# Fitting a minibinder to a dienelactone hydrolase domain

This site posed a mixed chemical problem: its loops presented greasy side chains, exposed backbone groups and a run of acidic residues ending in an arginine, all within reach of one 90-residue minibinder. The target was a dienelactone hydrolase domain-containing protein from Agaricomycetes. All structures and binding effects here were computed, and none was tested experimentally.

Target sequence: MSFCKDCVQGVRHEGEAQGTLMSIGGVACYVATPTIDYPKDKVILFLPDVFGIQLINAKLLADDFAINGFKVIAIDYFNGDSLPAGAMSSPSFDLKAWFAKHGSEQTRPSLDKVIAALKEEGVTKFGATGYCFGGRYTFDLAFENVIQCSVISHPSLLKVPDDLQTYFIKSQAPLLINSCEFDERFPAEAQAKADEIFGDGKFAPGYKREYFPGCTHGFAVRGDITKPLIKAGKEGSFKAAVEFFREHL

Starting binder: GVTFDFDENEPLSDELLIELLGYLFEAFLLREEMSEEDRKEADRILRVIKEFDYLDKVEEYVDNMREEGGEESIDRANIYYNKALFRIII

Predicted structure:
């Protein structure tokens, strides 16, 4: 039993979303607001995987950050066209065409609009937590120092080592990587390369990598939590993210 | 589980690549559960496909599957392609 008030509040794996769908800068967002006192000039940008903000898991995860004292803006940069559940098992779904419609030319302008609107509302500090697809855009924002603290989990769309080297050179944002054992999109050699580039105090802003054995791509948001290692990875990656934002945002 | 003898840092022969794609088809479509060993081998193959830009060869393999069978084969080929593309790109 823990009585620590500063301990990370846990992840909800099921339940009802407690935030609000609204438009920010003309872009659909899911907004999770703390019920406790929190810094009004700070937000966490939640950059979802391809299943977008409509996935209940994404909404619950955003709520979990808010329970821990962070205002969260989860951005629908798919403009209502996030990847449908079951798409991978549907013979009539054309994933290649879907991906062609959701490249950086479609995604980045939505991010820019949301961030600009939040700045007009008085936000001065941005963290980002990106999952899979969202890892790419976390890096892109960090390259331009738009965000001040970066968390990526099982990232996709990164070119290793090039994107890691660019992050090191251009970004001032501390970086947390939540990585796992079975992820062909960010495999063991990419994880080792990240430690080589950023580790041992080489990256002055700060660097940490967590490793979650038995987990697969998507573990921080999705996965069969009846399997203990996947449950531990989902809970552990969230805890690491909260601690990292507390330290650096 | 099955392990394949190839150098991850070298291009694959067309013959071996076709064999590995057949393995991935079984891993994605026909097996409900993968052993840890099979998962690691599938991941190793997928990384080579990405590293050497074999997506066009994946498409060719899928096109051949579509040509060989009836409607059930076309459906399976489409599902395989979506799953492979998801793992390679997303």
């Amino acid at each position: 039993m823990s009585f620590c008030k500063d301990c990370v509040q846990g992840v909800r794996h099921e339940g009802e979303a407690q935030g609000t769908l609204m438009s920010i800068g003309g872009v659909a967002c899911y907004v999770a607001t703390p019920t406790i006192d929190y810094p009004k000039d700070k937000v966490i940008l939640f950059l979802p995987d391809v299943f977008g903000i409509q996935l209940i898991n994404a909404k619950l995860l955003a709520d979990d950050f808010a329970i821990n004292g962070f205002k969260v803006i989860a951005i629908d940069y798919f403009n209502g066209d996030s990847l449908p559940a079951g798409a991978m098992s549907s013979p009539s779904f054309d994933l290649k065409a879907w991906f062609a419609k959701h490249g950086s030319e479609q995604t980045r302008p939505s991010l820019d609009k949301v961030i600009a609107a939040l700045k007009e509302e008085g936000v001065t500090k941005f963290g980002a937590t990106g999952y899979c697809f969202g890892g790419r855009y976390t890096f892109d924002l960090a390259f331009e120092n738009v965000i001040q603290c970066s968390v990526i989990s099982h990232p996709s769309l990164l070119k290793v080592p090039d994107d890691l080297q660019t992050y090191f050179i251009k970004s001032q944002a501390p970086l947390l990587i939540n990585s796992c054992e079975f992820d062909e999109r960010f495999p063991a050699e990419a994880q080792a390369k990240a430690d080589e580039i950023f580790g041992d105090g080489k990256f002055a802003p700060g660097y940490k990598r967590e490793y979650f054995p038995g987990c697969t791509h998507g573990f921080a948001v999705r996965g069969d939590i009846t399997k203990p290692l996947i449950k531990a990875g989902k809970e552990g990656s969230f805890k690491a993210a909260v601690e990292f934002f507390r330290e650096h945002l | 589980g099955v392990t394949f003898d190839f150098d991850e840092n070298e291009p694959l022969s067309d013959e071996l690549l076709i064999e590995l794609l057949g393995y991935l088809f079984e891993a994605f479509l026909l097996r409900e559960e993968m052993s840890e060993e099979d998962r690691k081998e599938a991941d190793r193959i997928l990384r080579v496909i990405k590293e050497f830009d074999y997506l066009d060869k994946v498409e060719e393999y899928v096109d051949n599957m579509r040509e060989e069978g009836g409607e059930e084969s076309i459906d399976r080929a489409n599902i395989y392609y979506n799953k492979a593309l998801f793992r390679i790109i997303i």

Each design was built on and compared with the best one so far, called the reference. Target residues are labelled as such, and all others belong to the binder.

## Helix 2 beside target P187

The predicted outcome for R47F, compared with the starting reference, was a wash. Arginine had rested against target P187 and formed a salt bridge with target E189. Phenylalanine kept only the proline contact, suggesting that the bridge was dispensable.

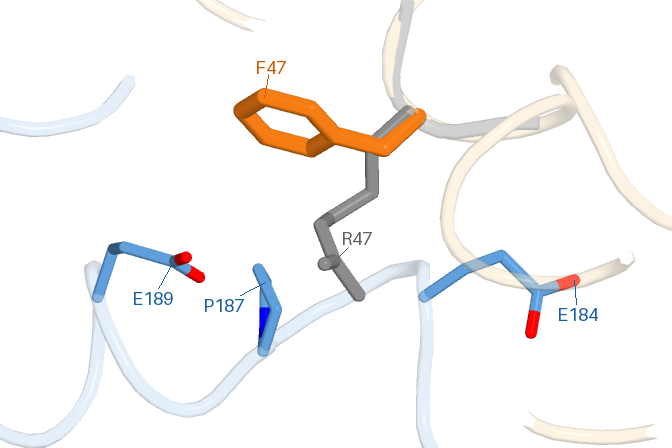
R47F beside target E184, P187 and E189, with the old side chain gray, the new one orange and target residues blue. Throughout, dashed lines are the polar contacts of just the one model drawn; only those that persist from model to model count as bonds in the text.

## Helix 4 and its surroundings

The N82W variant was predicted to bind far more weakly. Asparagine had hydrogen-bonded to the backbone of target S90, F93 and L95, whereas the tryptophan variant could not be placed reliably. A bulky indole probably could not stand in for a small amide that both donates and accepts hydrogen bonds.

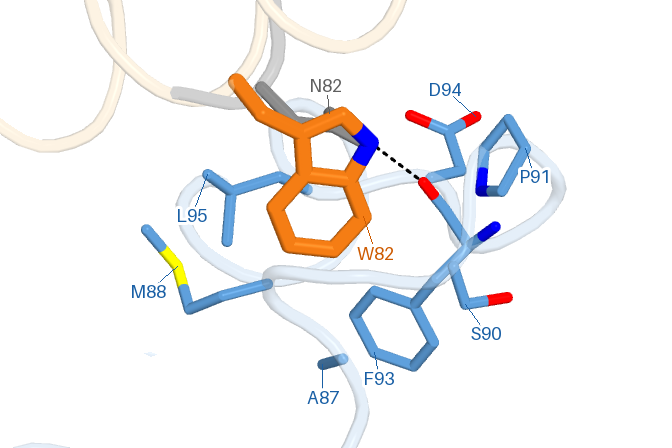
N82W amid target A87, M88, S90, P91, F93, D94 and L95.

I88Y with I89Q was classed as sharply reducing predicted affinity. Both isoleucines had made backbone hydrogen bonds to target R185, and I89 had leaned on target F99. No dependable complex emerged for the pair. A polar glutamine may have suited that aromatic neighbor poorly, but neither edit was tried alone.

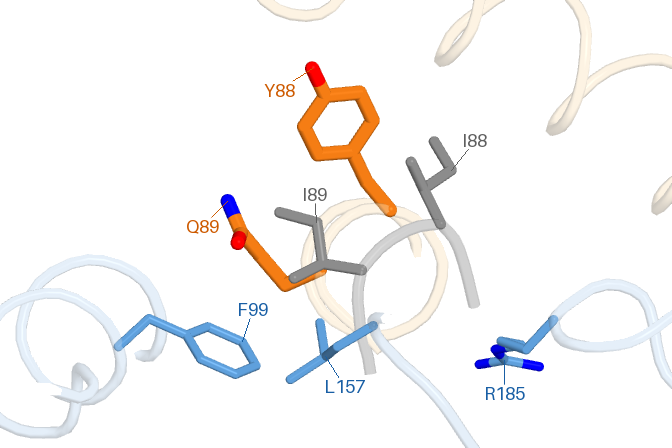
I88Y and I89Q near target F99, L157 and R185.

Against the reference, E59W with I79Y was a large predicted loss. E59, on helix 3, had formed a salt bridge with target K96, while I79 had lain against target S89 and P91. The variant's placement was uncertain, leaving both the missing charge and the added bulk as possible causes.

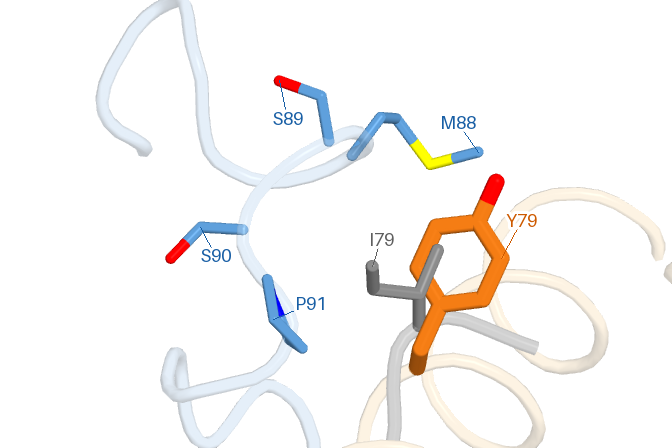
I79Y beside target M88, S89, S90 and P91.

All told, D75E was expected to bind about as well as the reference. Either acid touched target P91, so the extra methylene apparently added little. The starting binder remained the reference.

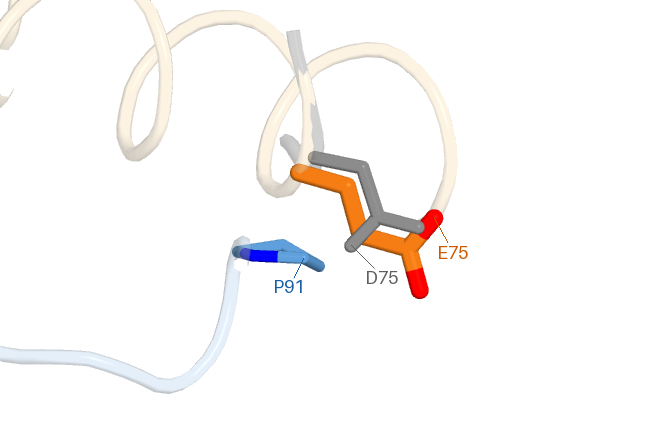
D75E next to target P91.

## Helix 2 along the acidic loop

D43H counted as affinity-enhancing in the prediction and became the reference. Aspartate had sat against target E184, putting like charges together. Histidine hydrogen-bonded to that glutamate and also contacted target F182 and D183. Nearby, E36 lost its contacts with target F182 and the like-charged target E181. Less repulsion and a broader contact surface plausibly explained the gain.

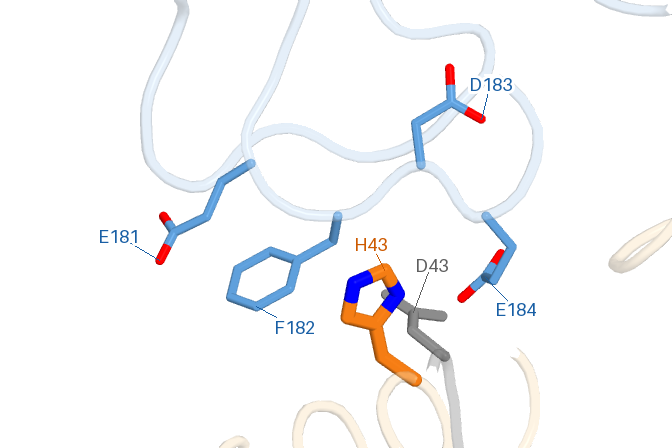
D43H facing target E181, F182, D183 and E184.

For R39L, the computed result was a draw, and the edit was not kept. Arginine had been near the similarly charged target K227, while leucine settled against target F182 and T216. The contacts did not explain why this seemingly favorable exchange brought no benefit.

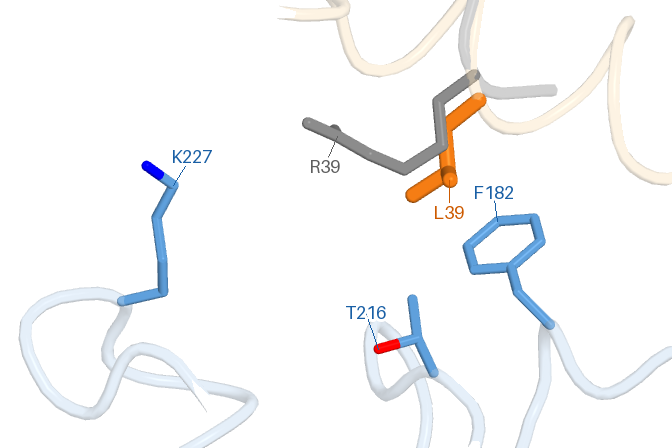
R39L with target F182, T216 and K227.

## Around target R185 and the binder's C-terminus

The variant carrying K50H and F86V was modelled as binding much more weakly. K50 had lain against target E184 and R185, but histidine only grazed the glutamate. Valine retained F86's contacts with target M88, L95 and R185 while losing target F51. Both replacements had shorter reach, so thinner packing at either position could have been responsible.

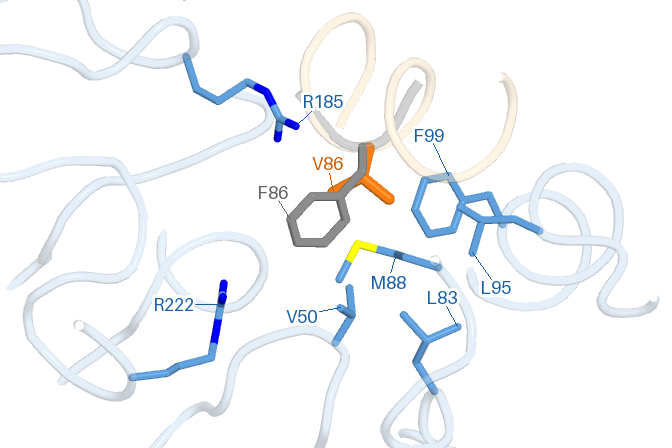
F86V among target V50, L83, M88, L95, F99, R185 and R222.

D75A with R87K came out as neutral for predicted affinity and was left behind. Alanine still touched target P91. Lysine preserved the backbone hydrogen bond to target R185 and gave up the salt bridge with target E184, but it also escaped arginine's like-charge encounter with target R185. Those effects may have cancelled.

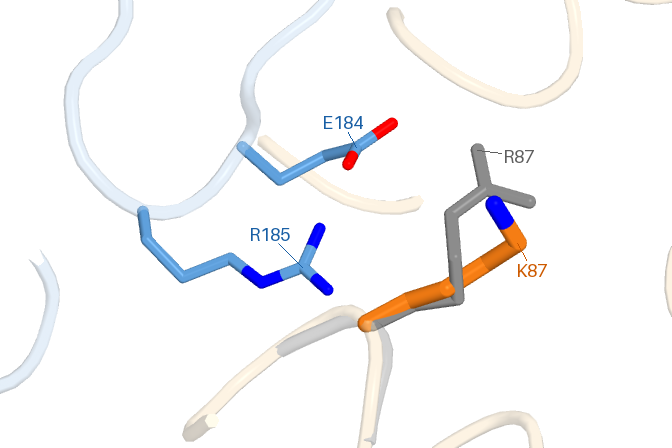
R87K beside target E184 and R185.

The predicted outcome for A27V with I90F was a gain, and both edits entered the reference. Position 27, on helix 1, had no lasting target contact before or after. F90 kept isoleucine's packing against target V50, L95 and F99 and its backbone hydrogen bonds to target S156 and H217, while adding target W98 and F133. Better filling of this aromatic pocket was a reasonable explanation, although a contribution from A27V could not be separated out.

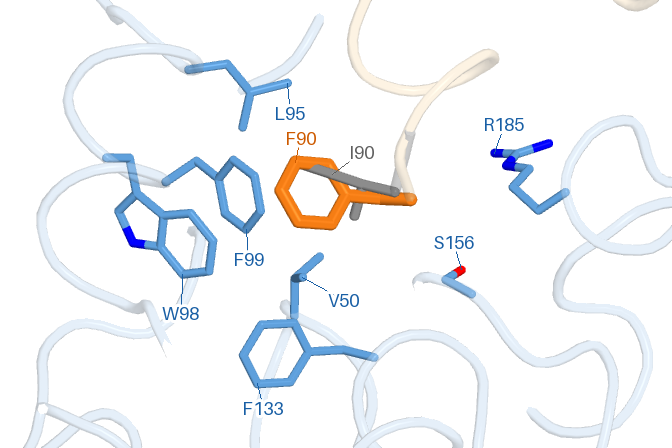
I90F among target V50, L95, W98, F99, F133, S156 and R185.

## Helix 2 across target E184 and R185

Overall, K50I was predicted to bind more strongly, and it was carried forward. In the reference, lysine had contacted only target E184, whereas isoleucine lay against target R185 too. R47 also traded its salt bridge with target E189 for a hydrogen bond to the backbone of target E184 and contact with target P187. Charged side chains have hydrocarbon stems, and isoleucine probably covered these without bringing a positive charge near the target's arginine.

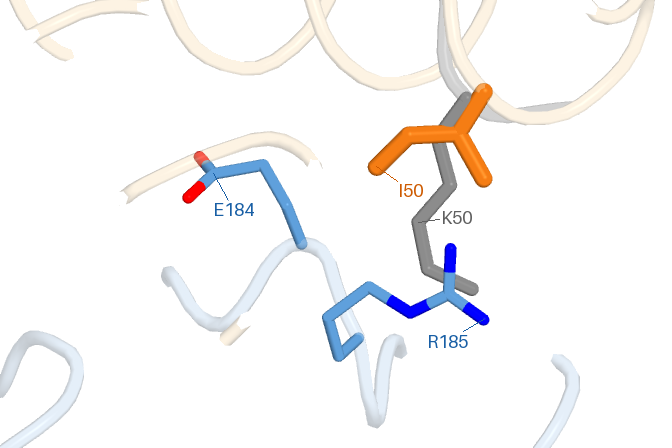
K50I against target E184 and R185.

L46H with R47W was rated as strongly affinity-reducing in the model. Histidine maintained leucine's contact with target E184. Tryptophan stayed on target P187 but lost arginine's packing against target E184 and the hydrogen bond to its backbone. That loss may have mattered, though a poorly suited histidine could not be excluded.

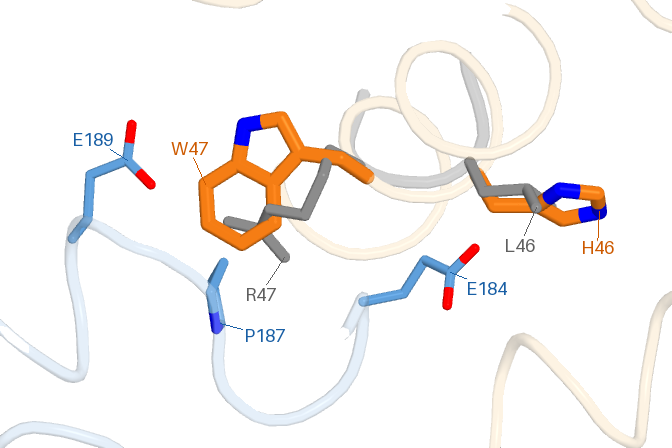
L46H and R47W near target E184, P187 and E189.

Relative to the reference, I50R with R87K was a predicted loss. R50 kept isoleucine's contact with target R185 but not with target E184, and K87 exchanged the salt bridge to that glutamate for a backbone hydrogen bond to target R185. Because R87K had been tolerated alongside D75A, suspicion fell on the restored positive charge at position 50, although the backgrounds differed.

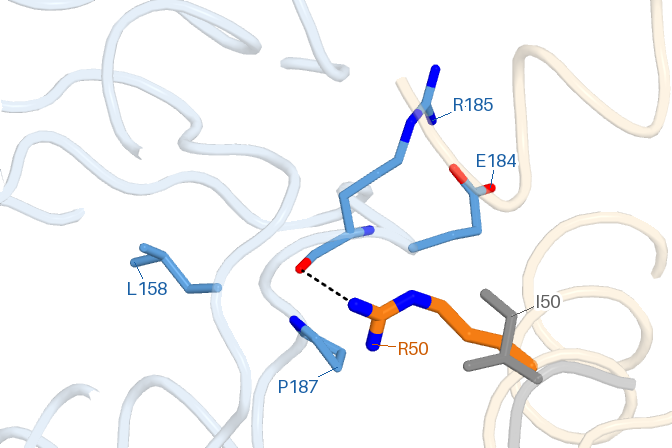
I50R near target L158, E184, R185 and P187.

## Helix 4 against the target backbone

The N82F variant was expected to bind far more weakly. The reference asparagine had nestled against target M88 and F93, hydrogen-bonding to the backbone of target S90, F93 and L95. Phenylalanine, like tryptophan, yielded no trustworthy arrangement, reinforcing the inference that this spot needed a compact polar group.

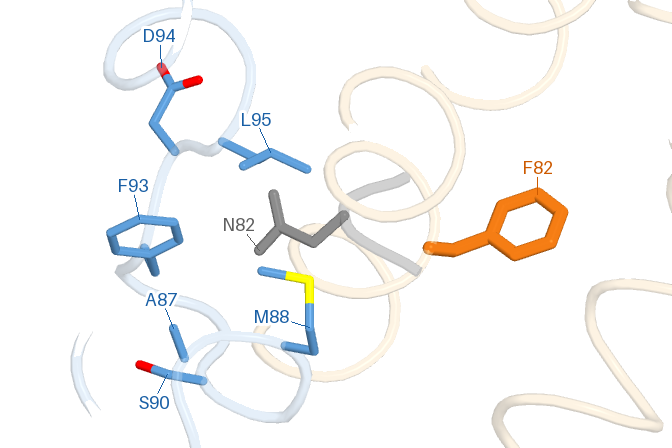
N82F overlaid on the earlier design's pose, with target A87, M88, S90, F93, D94 and L95.

## Helix 2 beside target F182

H43Y with L46Y fell in the neutral class for computed affinity and was not adopted. Y43 preserved histidine's contacts with target F182, D183 and E184 without the hydrogen bond, while Y46 only brushed target E184, where leucine had packed. Unless the edits offset each other, a ring covering this loop seemed to matter more than the hydrogen bond.

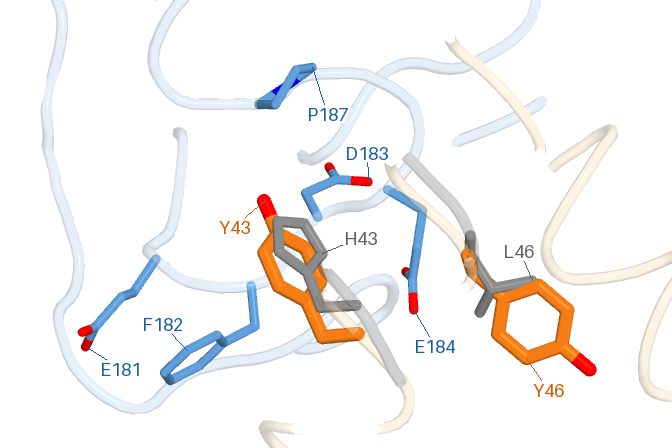
H43Y and L46Y beside target E181, F182, D183, E184 and P187.

For H43K, the predicted outcome was a heavy loss. Lysine touched only target F182, giving up target D183 and E184 along with the hydrogen bond. A positive charge might look ideal beside an acidic loop, but the variants at this position together suggested a preference for a largely uncharged ring.

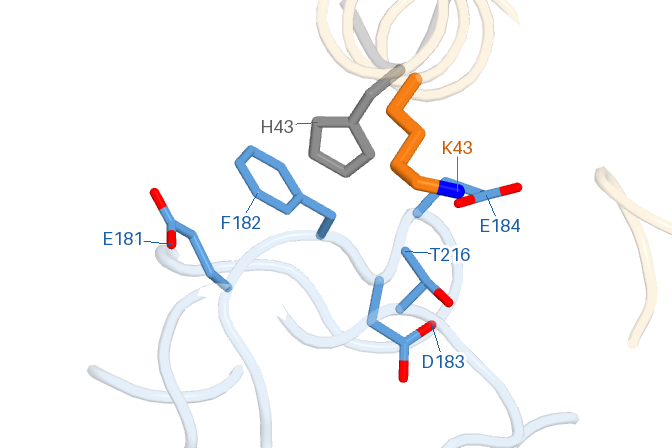
H43K with target E181, F182, D183, E184 and T216.

## Helix 4 beside target M88

On balance, K83Y was predicted to bind more weakly and was not kept. Lysine had rested on target M88, which tyrosine scarcely reached, and neighboring N82 lost its hydrogen bond to target S90 and its packing against target F93. A flexible chain may have fitted beside the methionine more easily than a rigid ring.

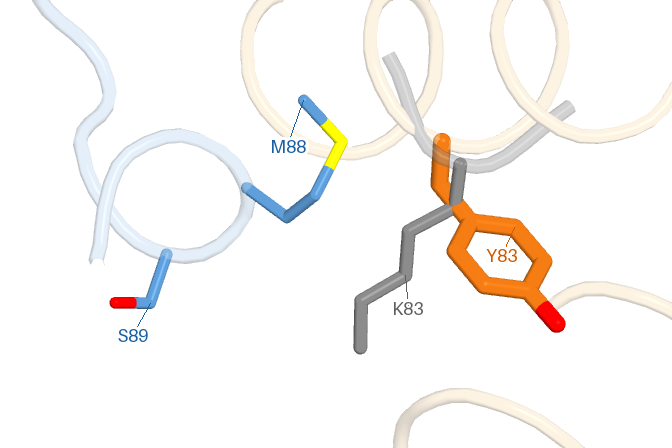
K83Y next to target M88 and S89.

## The whole interface

The best design carried A27V, D43H, K50I and I90F. It was predicted to bind far better than the start, with a confidently modelled interface.

Final binder: GVTFDFDENEPLSDELLIELLGYLFEVFLLREEMSEEDRKEAHRILRVIIEFDYLDKVEEYVDNMREEGGEESIDRANIYYNKALFRIIF

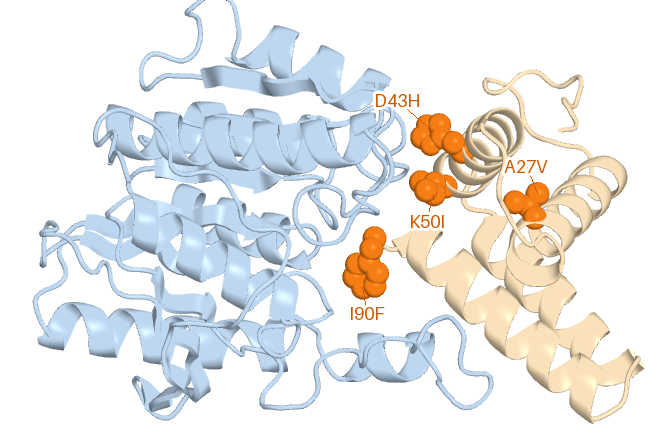
The final complex, with the target pale blue, the binder pale orange and side chains that differ from the start as orange spheres.

Along the target's acidic loop, the predictions favored coverage over simple charge matching: a ring such as histidine at binder position 43 and a nonpolar isoleucine at 50, with L46 and R47 retained. On helix 4, they favored the small amide of N82 against the target backbone and the flexible K83 against target M88. Hydrophobic F86, I89 and F90 met the target's nonpolar surface, although the support for each came from paired edits.

Positions 39 and 75 appeared tolerant. The predictions argued against aspartate or lysine at 43, a positive charge at 50, large aromatics at 82 and tyrosine at 83.